Single substitutions in a designed minibinder against a Butyrivibrio acetyltransferase domain

The target was an acetyltransferase (GNAT) domain-containing protein from Butyrivibrio.

Target sequence: MELTIRKGYASDWDDAMELAWRTFEMFNAADYSSEGEENFRKFLFGPELYQQYAIGNYELITAFDQSSMVGMLLLRENRHISLLFVDGDLHGKGIGHKLIECASKYVRKKGRRFKMSVNASRFAVPFYKHEGFKEAKIEQFEDGIRYLPMELKL

Starting design, a 70-residue minibinder: MSLTDEELLRRASRFARDIIRAHANNPNFEVVDVEIVFRDDDGGSRSATVYFFFELDGKLFPESATIERR

Predicted complex (target, then binder):
Amino acid sequence: MELTIRKGYASDWDDAMELAWRTFEMFNAADYSSEGEENFRKFLFGPELYQQYAIGNYELITAFDQSSMVGMLLLRENRHISLLFVDGDLHGKGIGHKLIECASKYVRKKGRRFKMSVNASRFAVPFYKHEGFKEAKIEQFEDGIRYLPMELKL
Amino acid sequence: MSLTDEELLRRASRFARDIIRAHANNPNFEVVDVEIVFRDDDGGSRSATVYFFFELDGKLFPESATIERR
């Protein structure tokens, strides 16, 4: 496999959100209520997220195996990972690591940021720990969503 | 540098040169940084990852490729 990573264009947006949704359904949907699934779908496909992306508050980084999108990372305000999804058939091939490594170098160069953050679901905590993220606060519960704030020092 | 590293470096360098060539006629294109990292992965394969950063019209763009031997 020859993996490439680049900044996503607006034309990549729908593919990135579909990848995120498809991956969520495969690995996470069994652990969420029907309401929780629908709330995540509305977040991905609702107009507000795209509008914030369009005005520059989010940046999309995309990974490809040739012409096929195999991963995506959505950054908020050049420091916070709002979404990170890798095609489920390709887990364990280091695509998530490569996305984070690219994003780390990017945020450091663009805004002189020395940390990245993420609000990790419990399923993702071991992955982020392997990537060097550390707990920044205790587990939080906001708006019906449980997450662990974590940070990576750059 | 091993013969494998030399081949991976040539391929990584081609990725970077293709980006530069794609923007050769844009006066607002500027290379910011290029980094090439060699790794052995868990399967015993040797790879090179090139991280290429450039500005275009004042905006920073990241591009990366991971190149494996054969």

Every structure and every outcome described here came from a structure prediction model; none was measured in an assay.

(1) The first trial made the substitution Thr66Val in the binder's third strand. The variant was predicted to bind about as well as the starting design, which therefore remained the working design. Thr66 had paired with the target's Leu3 through a backbone-to-backbone hydrogen bond, and its side chain had rested against the target's Lys98. Val66 kept both contacts and also touched Leu3, while the binder's Pro62 gained a contact with the target's Cys102. Valine is more nonpolar than threonine and similar in size, which probably explains why it fitted, but the added contacts brought no predicted gain.

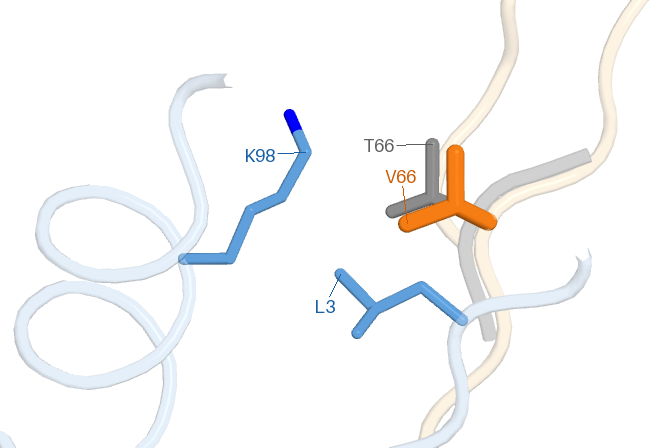
Close-up of Thr66Val, with the old side chain in gray, the new one in orange and the target's Leu3 and Lys98 in blue. Here and below, any dashes link polar atoms that lie close in one sampled model; only those that persist from model to model count as bonds in the text.

(2) The second trial shortened an acidic side chain in the same strand, Glu63Asp. The variant was predicted to bind far worse than the working design, and Glu63 was kept. In the working design, Glu63 lay against the target's Arg6, a pairing of opposite charges. With Asp63 the model no longer settled on a reliable arrangement of the complex, so no new contacts could be read. Aspartate carries the same charge on a shorter side chain, so lost reach is a plausible reason, though the size of the drop was surprising for so small a change.

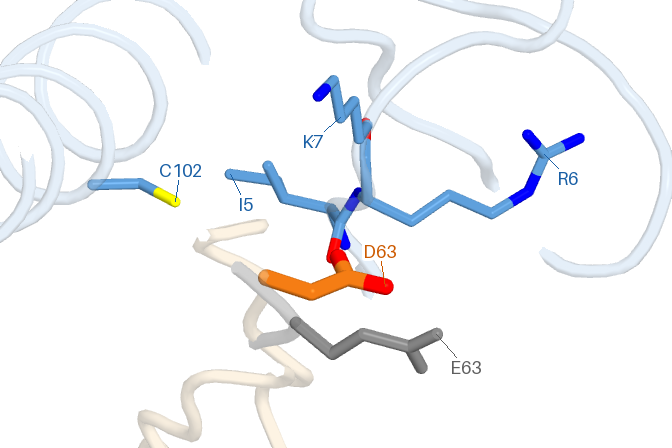
Close-up of Glu63Asp, the variant laid onto the earlier design's pose, with the target's Ile5, Arg6, Lys7 and Cys102.

(3) Trial 3 turned to the second strand and the substitution Phe53Tyr. Weaker binding than that of the working design was predicted, and Phe53 stayed. Its ring had been in contact with three residues of a target helix, Lys105, Tyr106 and Lys109. No dependable pose was found for the tyrosine variant. Tyrosine keeps the aromatic ring but adds a polar hydroxyl group, which may have been unwelcome where phenylalanine had made only packing contacts.

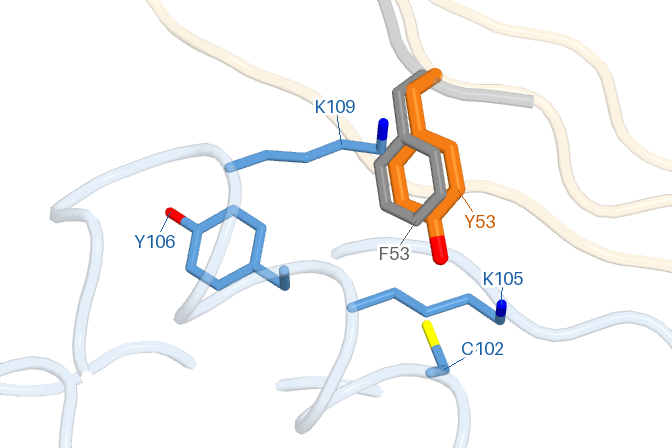
Close-up of Phe53Tyr, with the target's Cys102, Lys105, Tyr106 and Lys109.

(4) Trial 4 made the substitution Tyr51Arg, also in the second strand. The model predicted far worse binding, and the working design was unchanged. Tyr51 had packed against the target's Glu101, Cys102 and Lys105 and had formed a hydrogen bond to Glu101. Arginine might have been expected to pair with Glu101, but the prediction for the complex became too uncertain to show any such contact. A likely reason is that arginine gave up the aromatic ring and brought a positive charge close to Lys105.

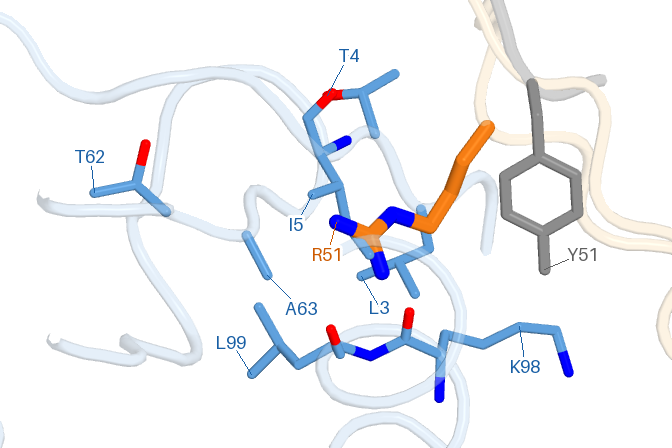
Close-up of Tyr51Arg, the variant laid onto the earlier design's pose, with the target's Leu3, Thr4, Ile5, Thr62, Ala63, Lys98 and Leu99.

(5) In trial 5 the third-strand substitution Phe61Glu replaced a large aromatic side chain with an acidic one. This variant was predicted to bind better than the starting design, and it became the working design. Phe61 had lain against the target's Lys7 without offering it an opposite charge. Glu61 formed a salt bridge with that same lysine. The gain probably reflects this match of charges, since no other contact was listed as changing.

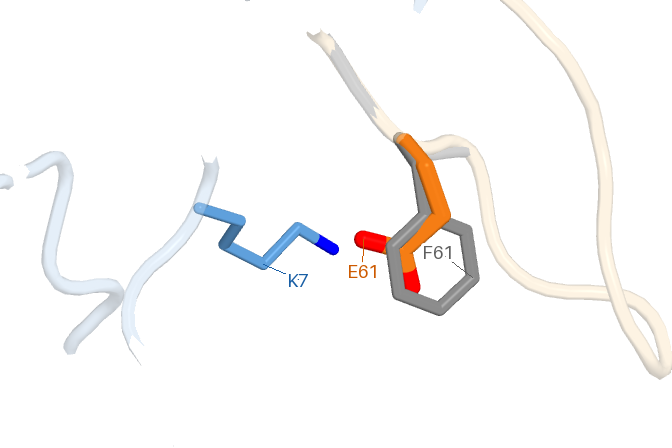
Close-up of Phe61Glu, with the target's Lys7.

(6) Trial 6 reversed a charge in the first strand with Arg39Glu, on the design that already carried Glu61. Binding was again predicted to improve, so the working design now held both Glu61 and Glu39. Arg39 had formed a salt bridge with the target's Glu101, whereas Glu39 formed one with Lys98. Two other contacts disappeared: the hydrogen bond from the binder's Tyr51 to Glu101, and the backbone-to-backbone hydrogen bond between the binder's Pro62 and the target's Lys7. The improvement came despite those losses, perhaps because an acidic side chain suits a target surface rich in lysine.

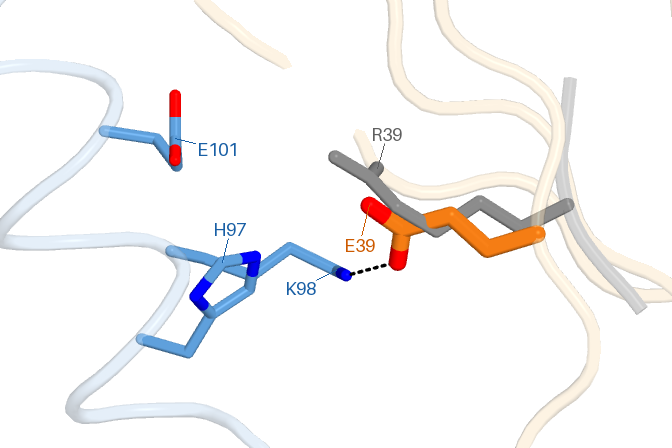
Close-up of Arg39Glu, with the target's His97, Lys98 and Glu101.

(7) Trial 7 made the third-strand substitution Leu60Gln. Its predicted binding was far worse than that of the working design, and Leu60 was retained. The leucine side chain had packed against the target's Tyr106, Lys109 and Lys110, while its backbone formed a hydrogen bond to Lys7. With Gln60 the model gave no trustworthy placement of the binder. Glutamine is of similar size but polar, so the loss of a nonpolar side chain was the probable cause.

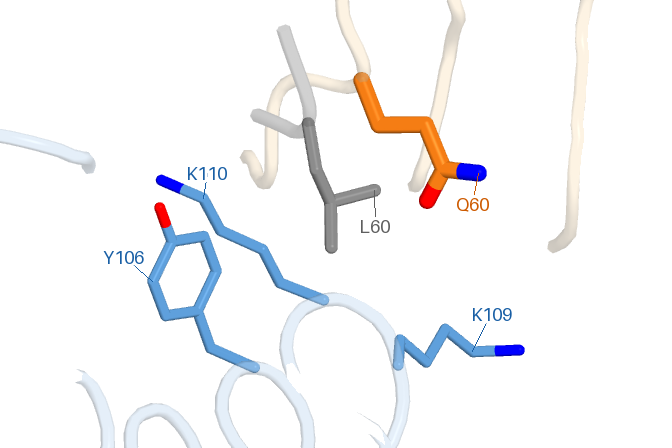
Close-up of Leu60Gln, with the target's Tyr106, Lys109 and Lys110.

(8) Trial 8 tested Val32Thr in the first strand, next to the interface residue Asp33. A large loss of binding was predicted, and the substitution was not carried forward. Val32 had made no lasting contact with the target, so no lost contact of its own could account for the result. The complex with Thr32 was not predicted with confidence either. Threonine is close to valine in size but more polar, and Val32 may have served the binder's own fold; the contacts alone could not confirm this.

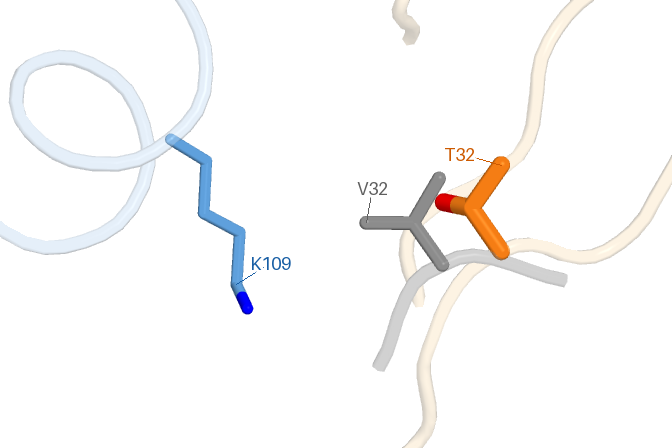
Close-up of Val32Thr, with the target's Lys109.

(9) Trial 9 introduced a proline into the third strand with Ser64Pro. The variant was predicted to bind far worse, leaving the working design as it was. Ser64 had been joined to the target's Ile5 by a backbone-to-backbone hydrogen bond. After the substitution, the model could not position the two proteins reliably. Proline has a restricted backbone with less capacity for hydrogen bonding, which makes it a poor replacement where the backbone itself forms the contact, and this probably explains the loss.

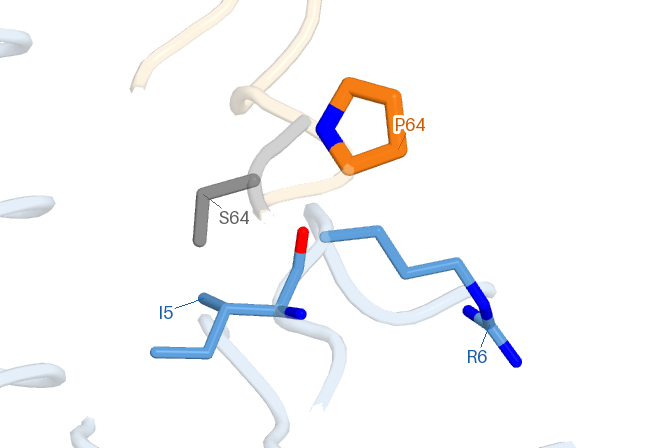
Close-up of Ser64Pro, the variant laid onto the earlier design's pose, with the target's Ile5 and Arg6.

(10) Trial 10 lengthened an acidic side chain in a binder loop, Asp42Glu. Predicted binding was essentially unchanged, and Asp42 was kept. Neither the aspartate nor the glutamate made a steady contact with the target. The two residues also carry the same charge, so a near-neutral result was in keeping with a position outside the main interface.

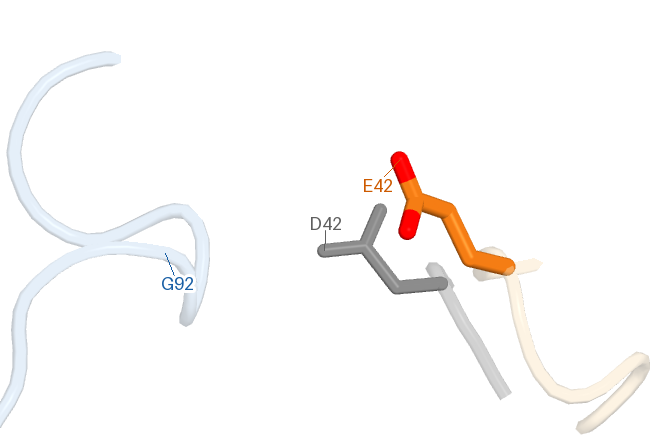
Close-up of Asp42Glu, with the target's Gly92.

(11) Trial 11 returned to the first strand with Val32Gln. Binding was predicted to be far worse than in the working design, which stayed in place. Residue 32 had no steady contact with the target before or after the substitution. The backbone-to-backbone hydrogen bond between the binder's Pro62 and the target's Lys7 even reappeared. The listed contacts therefore did not explain the loss. As with Val32Thr, a nonpolar side chain had been exchanged for a polar one, which again suggested a supporting role within the binder.

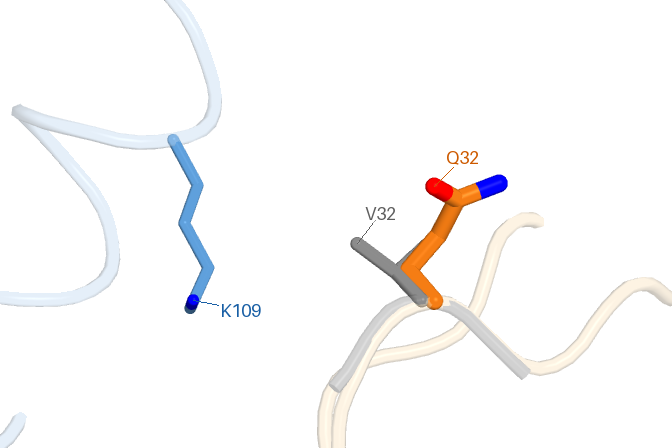
Close-up of Val32Gln, with the target's Lys109.

(12) Trial 12 placed an acidic residue in the second strand, Phe53Glu. The prediction was for far worse binding, and Phe53 remained. Its contacts in the working design were still with the target's Lys105, Tyr106 and Lys109. The two lysines might seem to invite a negative charge, but no convincing pose emerged for Glu53. Glutamate lacks the nonpolar aromatic ring, and its charge apparently did not make up for that.

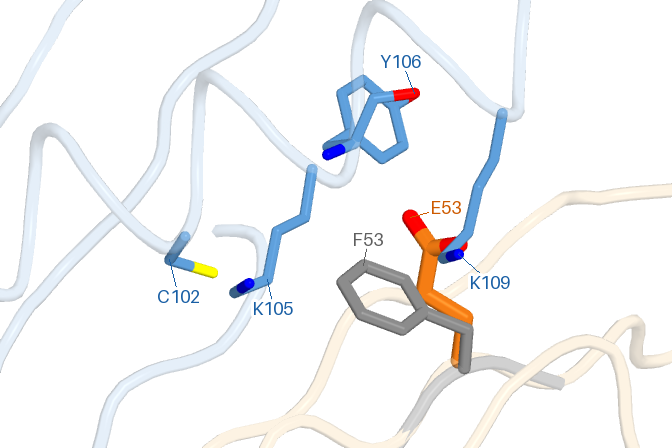
Close-up of Phe53Glu, the variant laid onto the earlier design's pose, with the target's Cys102, Lys105, Tyr106 and Lys109.

(13) In trial 13 the substitution Pro62Trp put the largest of the standard side chains into the third strand. Much weaker binding was predicted, and the working design kept its proline. Pro62 had packed against the target's Lys7 and Tyr106. The model did not arrive at a confident complex with Trp62, so it was unclear whether either contact survived. Tryptophan is nonpolar and aromatic but far bulkier than proline, and there was probably too little room for it.

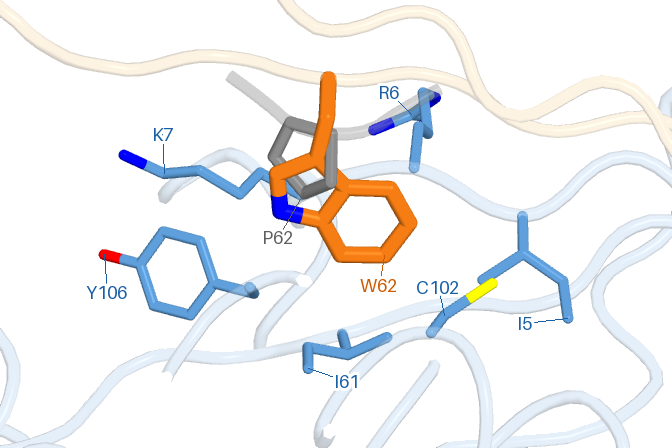
Close-up of Pro62Trp, with the target's Ile5, Arg6, Lys7, Ile61, Cys102 and Tyr106.

(14) Trial 14 tried a smaller nonpolar residue at the same position, Pro62Leu. This too was predicted to bind far worse, and Pro62 was kept once more. The contacts at stake were again those with the target's Lys7 and Tyr106, and the variant's pose was again unreliable. Since leucine is much smaller than tryptophan, bulk alone was unlikely to explain both failures. The restricted shape of proline may itself have mattered here.

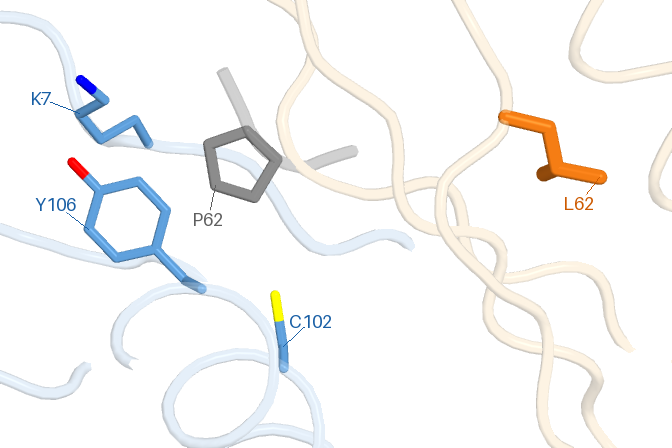
Close-up of Pro62Leu, the variant laid onto the earlier design's pose, with the target's Lys7, Cys102 and Tyr106.

(15) Trial 15 made a third substitution at the second-strand phenylalanine, Phe53Met. It was predicted to bind far worse than the working design and was not adopted. Phe53 had kept its packing against the target's Lys105, Tyr106 and Lys109, whereas the model offered no secure pose with Met53. Methionine is nonpolar but flexible and has no ring. A nonpolar character therefore seemed insufficient at this position without the aromatic ring.

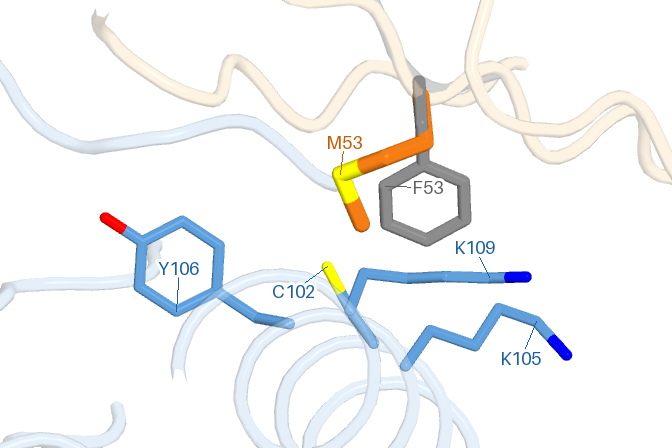
Close-up of Phe53Met, with the target's Cys102, Lys105, Tyr106 and Lys109.

(16) Trial 16 returned to the third-strand serine with Ser64Ala. The variant was predicted to bind better, and Ala64 joined Glu61 and Glu39 in the working design. The backbone-to-backbone hydrogen bond with the target's Ile5 was present both before and after. Alanine is small and lacks the hydroxyl group of serine, for which no target contact had been listed. The substitution thus preserved the known contact, but the contacts did not show where the gain came from.

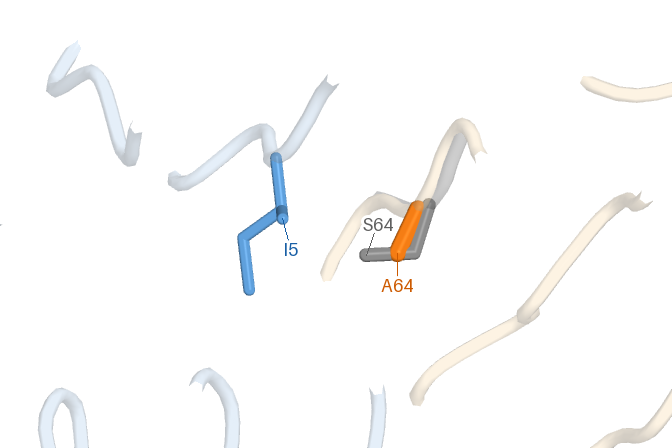
Close-up of Ser64Ala, with the target's Ile5.

(17) Trial 17 made the substitution Ile67Ser near the end of the third strand. Binding was predicted to be worse than in the new working design, and Ile67 was retained. Neither residue made a steady contact with the target. Elsewhere, the binder's Glu63 gained a contact with the target's Arg6, while Thr49 lost one with Lys98 and Pro62 lost one with Cys102. Serine is smaller and more polar than isoleucine, so the substitution may have disturbed the binder itself and affected the interface only indirectly.

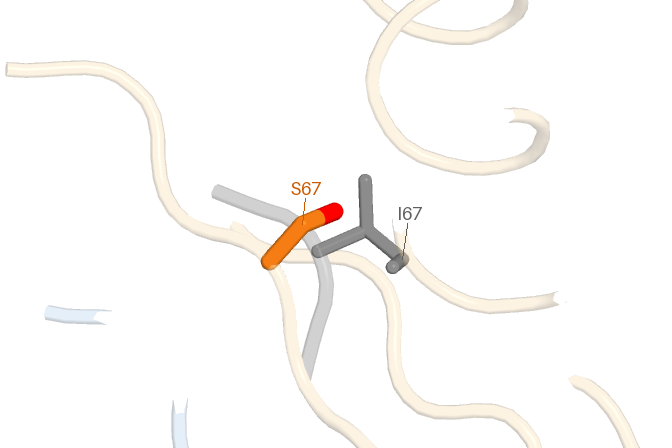
Close-up of Ile67Ser, where no target residue was close enough to be drawn.

(18) The final trial removed a single hydroxyl group from the second strand with Tyr51Phe. Predicted binding was worse, and Tyr51 stayed in the working design. Both the tyrosine and the phenylalanine packed against the target's Glu101, Cys102 and Lys105, although the binder's Thr49 lost its contact with Lys98. The tyrosine hydroxyl appeared to be useful, but the working design had no listed hydrogen bond from Tyr51 at this stage, so its exact role remained open.

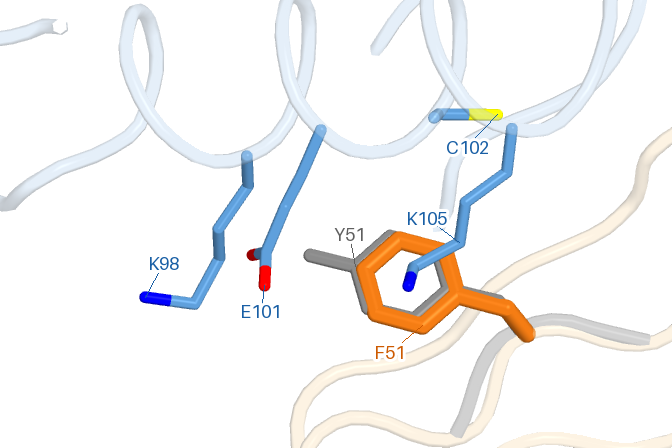
Close-up of Tyr51Phe, with the target's Lys98, Glu101, Cys102 and Lys105.

The best design overall was therefore the one that combined Phe61Glu, Arg39Glu and Ser64Ala, and it was predicted to bind far better than the starting design.

Final design: MSLTDEELLRRASRFARDIIRAHANNPNFEVVDVEIVFEDDDGGSRSATVYFFFELDGKLEPEAATIERR

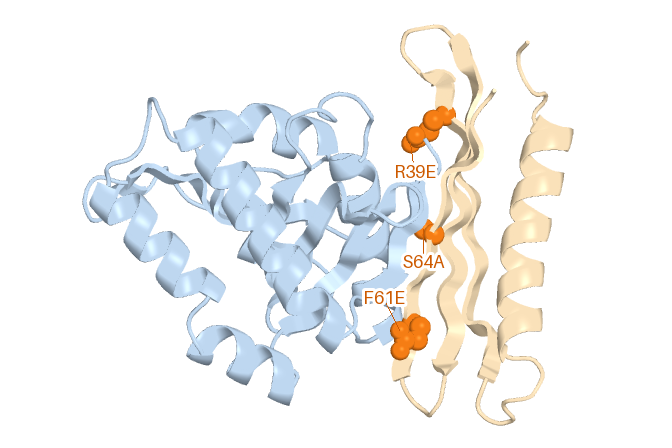
The whole final complex, with the target in pale blue, the binder in pale orange and the side chains that differ from the starting design as orange spheres.

Taken together, the predictions favored a binder that met this target with three strands, each with its own chemistry. The first strand called for acidic side chains facing the target's lysines. In the final model Asp33 paired with Lys109, Glu35 with Lys105 and Lys109, and Glu39 with Lys98. Only position 39 was tested, and there glutamate was favored over arginine.

The second strand called for aromatic side chains against the target helix that holds Glu101, Cys102, Lys105, Tyr106 and Lys109. Position 53 favored phenylalanine over tyrosine, methionine and glutamate, which argues for a ring without added polarity. Position 51 favored tyrosine over both phenylalanine and arginine, so the hydroxyl seemed to help there even though its contact was not resolved.

The third strand combined backbone pairing along the target's first strand with a few demanding side chains. Leucine was favored over glutamine at position 60, glutamate over phenylalanine at 61, proline over tryptophan and leucine at 62, and glutamate over aspartate at 63. Position 64 favored small alanine over serine and did not tolerate proline, in keeping with its backbone bond to Ile5. Position 66 accepted threonine or valine about equally.

Residues away from the target also mattered. Polar replacements at Val32 and Ile67 were predicted to weaken binding although neither residue touched the target steadily, whereas the loop position 42 tolerated a longer acidic side chain. For further designs against this surface, the predictions favored keeping the aromatic pair and Pro62, matching lysines with acidic side chains where these can reach them, and avoiding proline at position 64. They also advised against putting a charge in place of either aromatic residue, even with an oppositely charged target residue nearby.